Q: The target is a bacterial DUF4926 domain-containing protein, with this sequence: MPTQANIAKIKKVKKIHLREWMAIPQVQAVGIGVLQNGETGIIISVENLDKSIAEILPAKIDDVSVEIVESGRFKAL

The starting minibinder is: NPLLIYFGIQLKDSEEAIKKRGPDSPEVEEIVLDNVEDLLEAEKNIEDPEIKKAYKSLLKRGIKIVKKLKNKSDASEEWLKRAEKILNN

Predicted complex (target, then binder):
Amino acid sequence: MPTQANIAKIKKVKKIHLREWMAIPQVQAVGIGVLQNGETGIIISVENLDKSIAEILPAKIDDVSVEIVESGRFKAL
Amino acid sequence: NPLLIYFGIQLKDSEEAIKKRGPDSPEVEEIVLDNVEDLLEAEKNIEDPEIKKAYKSLLKRGIKIVKKLKNKSDASEEWLKRAEKILNN
Repeated sequence: MPTQANIAKIKKVKKIHLREWMAIPQVQAVGIGVLQNGETGIIISVENLDKSIAEILPAKIDDVSVEIVESGRFKAL
Repeated sequence: NPLLIYFGIQLKDSEEAIKKRGPDSPEVEEIVLDNVEDLLEAEKNIEDPEIKKAYKSLLKRGIKIVKKLKNKSDASEEWLKRAEKILNN
């Protein structure tokens, strides 16, 4: 069975792509967390999930799973 | 304020990771520290008093999250020491 990427690789992939992803206006945060599929991976939080953002963000990079989540109602309070 | 939103989401992701993996997981410690890495440096860029108050609330939440970790490394202890100094200034 395939193994999920280790945390060191996940951190490296995040660091390489962080500026690129944060430059996208809809992106509010990029973090590491436990994904819905149970793997550890990258969570890209977007204000409003639509097809344009889903098409330009990857679902996987170098065996690191990337999950896009909608945070549109999130408030810091 | 996009900075407050950014860190709020990072703290939420950290809390969820602790719930799903447990507070004694070395993986969770690495997740949490990565998510809070820039929170301390952000303080230097906050001048508005209302935003600084909200930042300190987030900092308090971050401290609470890191304190939940059961097997804290030197990196976690160092992060906590620096965070508490900022909070008390």

A: All structures and binding effects here are computed predictions, not experimental findings.

Q: The first trial swaps S to A at position 14 and R to E at position 21, on the binder's first helix. S14 has no lasting target contact, while R21 touches the target's V34 and hydrogen-bonds to T40 and the G38 backbone. Which way does this push binding?

A: Downward, in the prediction. A14 stays uninvolved, and E21 keeps V34 but loses the hydrogen bonds. Glutamate cannot donate them as arginine does, which is the likely cause, though the swaps are not separated. The starting design remains the baseline.

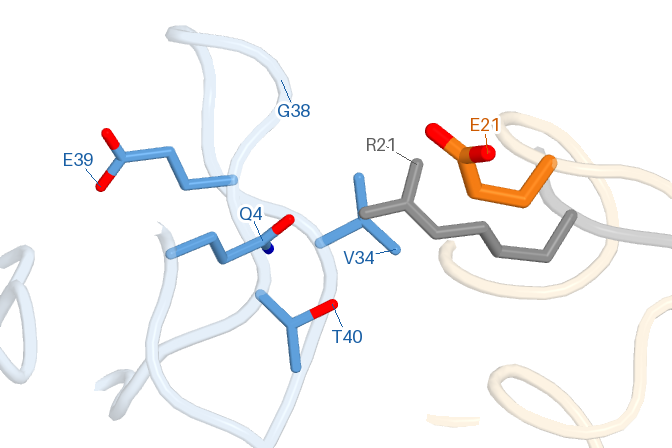
R to E at position 21 near target V34, G38 and T40, with the old side chain gray, the new one orange and target residues blue. The close-ups each come from a single predicted structure, whose polar contacts are dashed; a bond that most other predictions lack is treated as absent in the text.

Q: Does G to A at position 8 damage binding? The glycine only grazes the target's F74.

A: No, predicted binding is stable. Alanine also just grazes F74, so its methyl seems to add little. The swap is dropped.

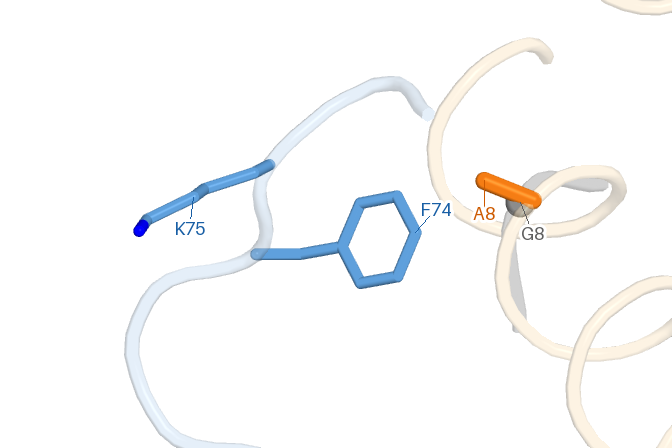
G to A at position 8, near target F74 and K75.

Q: Binder I9 rests against the target's A29, S45 and F74. Should I worry about I to L at position 9?

A: No, it seems to leave predicted binding alone. Leucine keeps A29 and trades S45 and F74 for Q28 and S71, apparently an even exchange. I9 stays.

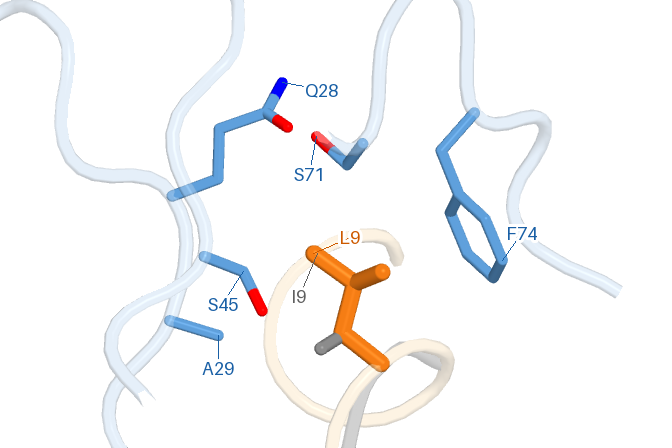
I to L at position 9, among target Q28, A29, S45, S71 and F74.

Q: Binder D13 only brushes the target's I32 and I43. Sort D to F at position 13: stronger binder, weaker binder or no change?

A: Stronger, as modelled. The ring settles against G31 and I43 on the target's strands. Glycine's lack of a side chain probably leaves room for it, and this nonpolar surface should suit phenylalanine better than a charged aspartate. F13 enters the baseline.

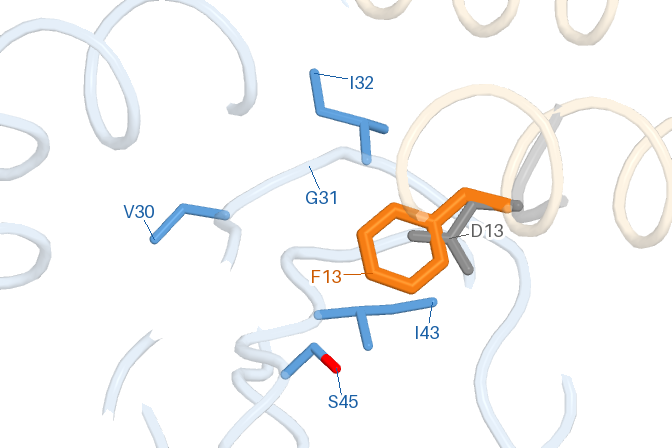
D to F at position 13, beside target G31, I32 and I43.

Q: On the binder's second helix, D34 touches the target's K11 and I32 and forms a salt bridge with K14. Does D to S at position 34 strengthen or weaken binding?

A: Neither; predicted binding stays about the same. Serine keeps only K11, and binder E30 also loses its salt bridge to that lysine. These charge pairs may be worth little in competition with water. D34 is retained.

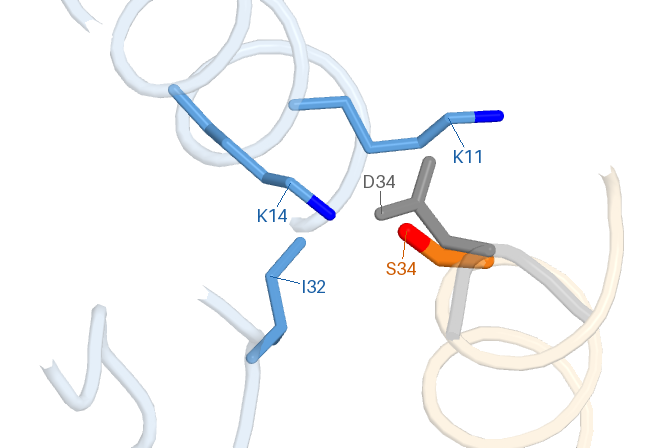
D to S at position 34, with target K11, K14 and I32.

Q: A54, on the binder's third helix, makes no regular target contact. Where does A to I at position 54 move binding?

A: Nowhere, by prediction. Isoleucine gains no consistent contact either, so the baseline stands.

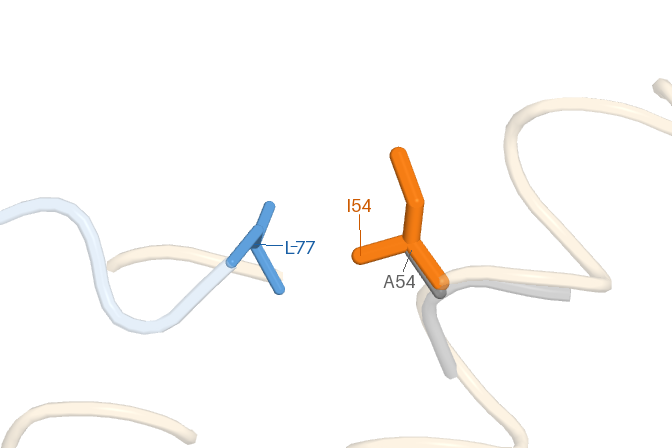
A to I at position 54, near target L77.

Q: Now combine I to L at position 9 with A to I at position 54. I9 meets the target's A29, S45 and F74, while A54 is free. Does binding suffer?

A: It is predicted to hold steady. L9 meets Q28, A29 and F74, and I54 now reaches the target's L77. That added contact brings no evident benefit, and neither swap is kept.

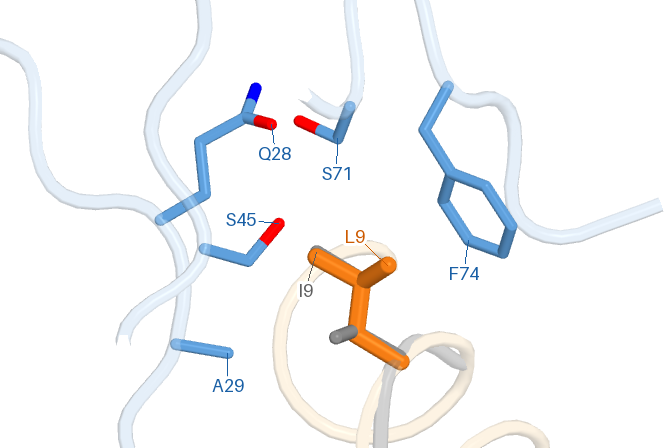
I to L at position 9, with target Q28, A29 and F74.

Q: Binder I5 leans on the target's Q28. Could I to V at position 5 wreck binding?

A: The prediction shows little change. Valine still reaches Q28, so isoleucine's extra carbon looks dispensable. The baseline keeps I5.

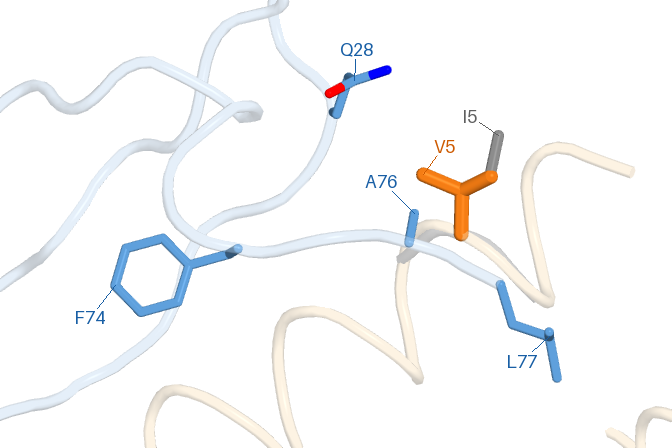
I to V at position 5, near target Q28 and F74.

Q: Binder E16 has no persistent partner on the target. Is E to Q at position 16 stronger, weaker or unchanged?

A: Unchanged, as computed. Glutamine finds no partner either, so the charge here probably matters little. The swap is set aside.

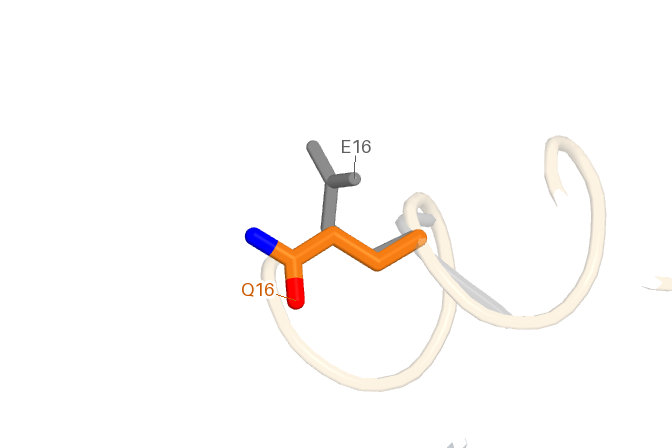
E to Q at position 16, with no target residue close enough to show.

Q: Binder L4 also sits clear of the target. Does L to A at position 4 strengthen or weaken binding?

A: Neither is predicted. Alanine stays clear too, and binder K12 loses contact with the target's F74 at no apparent cost. L4 remains.

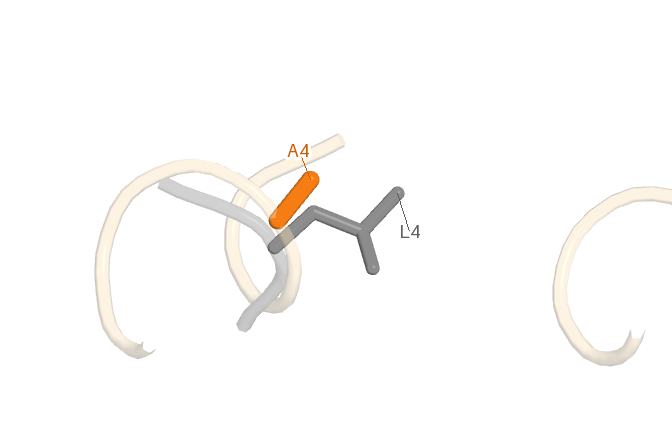
L to A at position 4, with no target residue nearby.

Q: Next come I to V at position 5 and Q to N at position 10. I5 touches the target's Q28, and Q10 hydrogen-bonds to its V30 backbone. Which way does binding go?

A: It is predicted to stay put. V5 keeps Q28, and N10's shorter amide still bonds to V30, so both seem to do the old jobs. Neither is carried forward.

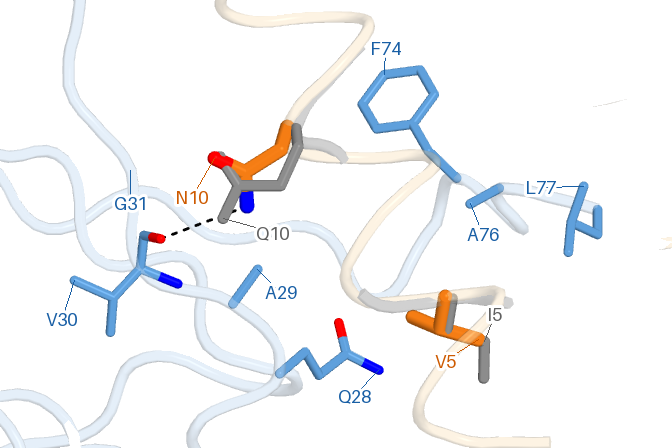
I to V at position 5 and Q to N at position 10, near target Q28 and V30.

Q: Does T harm binding in place of binder I9, which contacts the target's A29, S45 and F74? The swap is I to T at position 9.

A: No, modelled binding is stable. The smaller, more polar threonine holds only A29, suggesting that the other contacts are not essential. The baseline is unchanged.

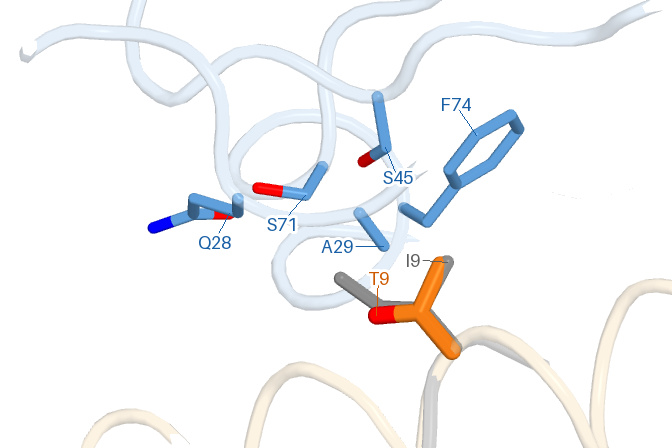
I to T at position 9, with target A29, S45 and F74.

Q: Binder E30 touches the target's I7 and forms a salt bridge with K11. Is E to D at position 30 cause for concern?

A: No, predicted binding is about level. The shorter aspartate keeps I7 but loses the bridge, another hint that this charge pair contributes little. E30 stays.

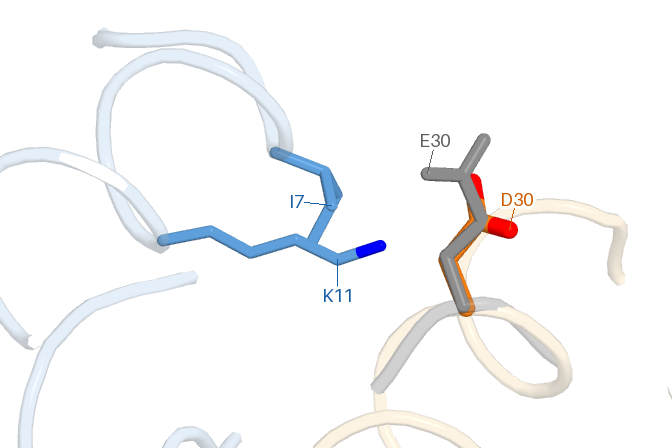
E to D at position 30, beside target I7 and K11.

Q: Binder E27 lies against the target's T40 and hydrogen-bonds to it. Where does E to K at position 27 belong: stronger, weaker or no change?

A: Weaker, in the model. Lysine leaves T40 and only skims Q4 and I7. It cannot accept a hydrogen bond as glutamate does, which probably explains the drop. The E30 bridge to K11 also goes, but losing that was tolerated before. The swap is rejected.

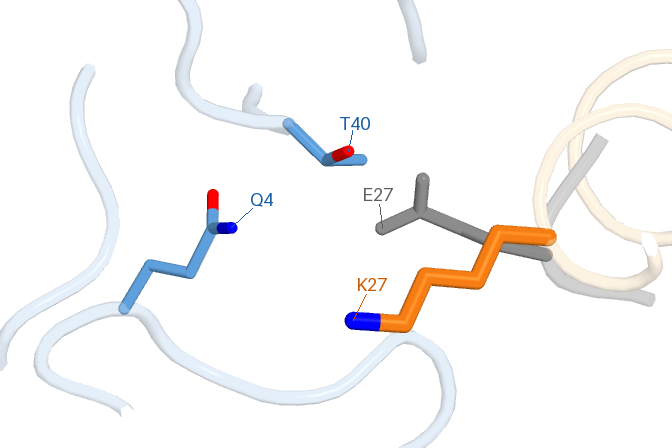
E to K at position 27, near target Q4 and T40.

Q: Does I to F at position 9 strengthen or weaken binding? The isoleucine still sits against the target's A29, S45 and F74.

A: Neither, as predicted. The ring touches Q28, A29, S45 and S71 but not F74. This site seems to accept varied sizes without rewarding bulk, and I9 is kept.

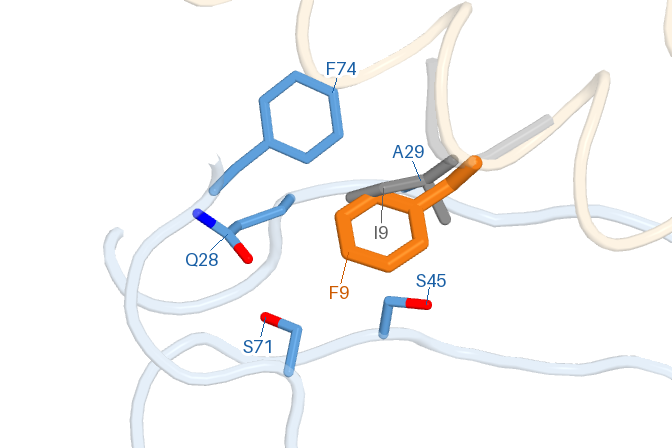
I to F at position 9, among target Q28, A29, S45 and S71.

Q: This trial pairs I to L at position 9 with Q to N at position 10. I9 touches the target's A29, S45 and F74, and Q10 bonds to the V30 backbone. In which direction does binding move?

A: Upward, by prediction. L9 meets Q28, A29, S71 and F74, while N10 keeps the V30 bond. Binder F13 adds A29, and binder A54 and L58 reach the target's L77. Both swaps appeared in earlier trials without a gain, so they may work together to seat the binder more snugly. Both join the baseline.

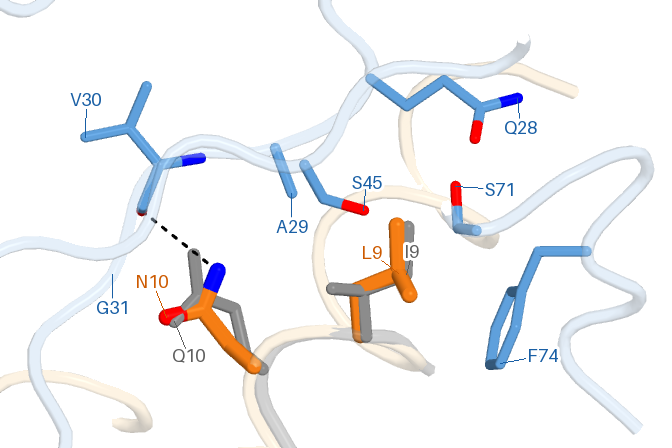
I to L at position 9 and Q to N at position 10, with target Q28, A29, V30, S71 and F74.

Q: On this baseline, I5 still touches the target's Q28. Does I to V at position 5 damage binding now?

A: No, computed binding holds. Valine keeps Q28 and adds F74 without a clear benefit, so I5 stays.

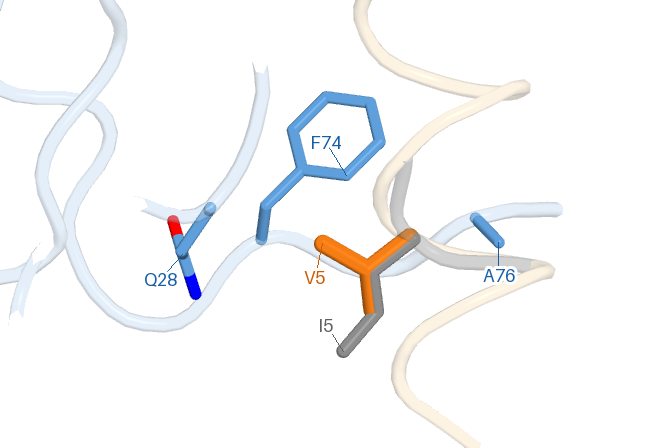
I to V at position 5, near target Q28, F74 and A76.

Q: Binder F13 covers the target's A29, G31 and I43, and K20 touches V34. Should I worry about F to A at position 13 with K to L at position 20?

A: Yes, binding is predicted to worsen. L20 keeps V34, but A13 merely brushes I32 and I43, and binder A54 and L58 lose L77. Removing the ring is the likelier cause, given its earlier gain, though neither swap is isolated here. Both are discarded.

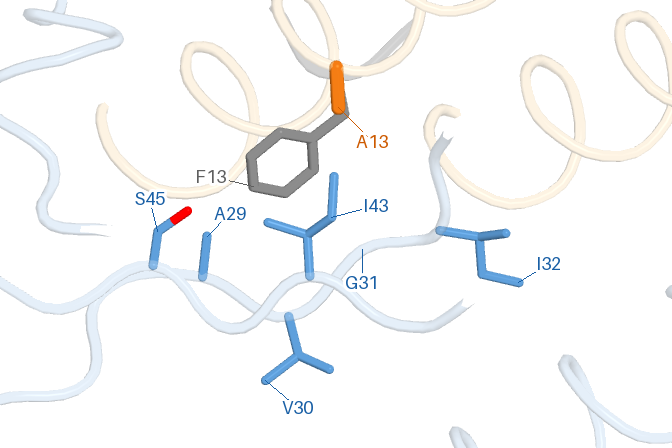
F to A at position 13, near target A29, G31, I32 and I43.

Q: Which design comes out best overall?

A: The one carrying I to L at position 9, Q to N at position 10 and D to F at position 13. It is predicted to bind better than the start, with a confidently modelled interface: NPLLIYFGLNLKFSEEAIKKRGPDSPEVEEIVLDNVEDLLEAEKNIEDPEIKKAYKSLLKRGIKIVKKLKNKSDASEEWLKRAEKILNN

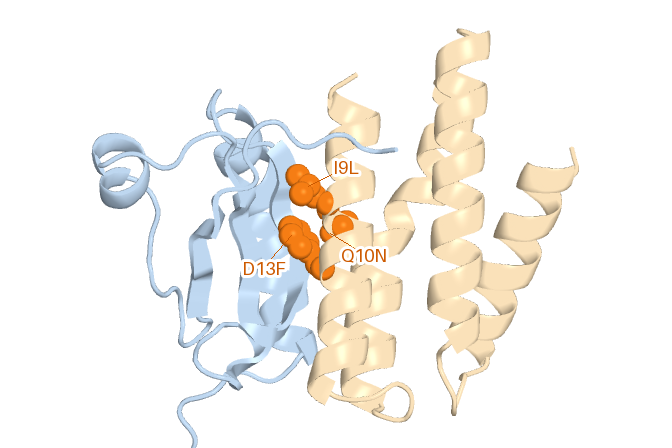
The final complex, with the target pale blue, the binder pale orange and the changed side chains as orange spheres.

Q: What does this target want from a binder?

A: The predictions favor a large nonpolar side chain at binder position 13, such as phenylalanine, over the target's G31 and I43. Beside it they favor leucine at 9, against Q28, A29, S71 and F74, paired with asparagine at 10, bonding to the V30 backbone. They also favor keeping R21 as a hydrogen-bond donor to G38 and T40, and E27 as an acceptor from T40.

Binder Y6, I31, N35 and L58 make further contacts, but their preferences are untested. Position 5 and the salt bridges from 30 and 34 look forgiving. The changes to avoid, by these predictions, are charge reversal at 27 and probably at 21, and a small or acidic residue at 13.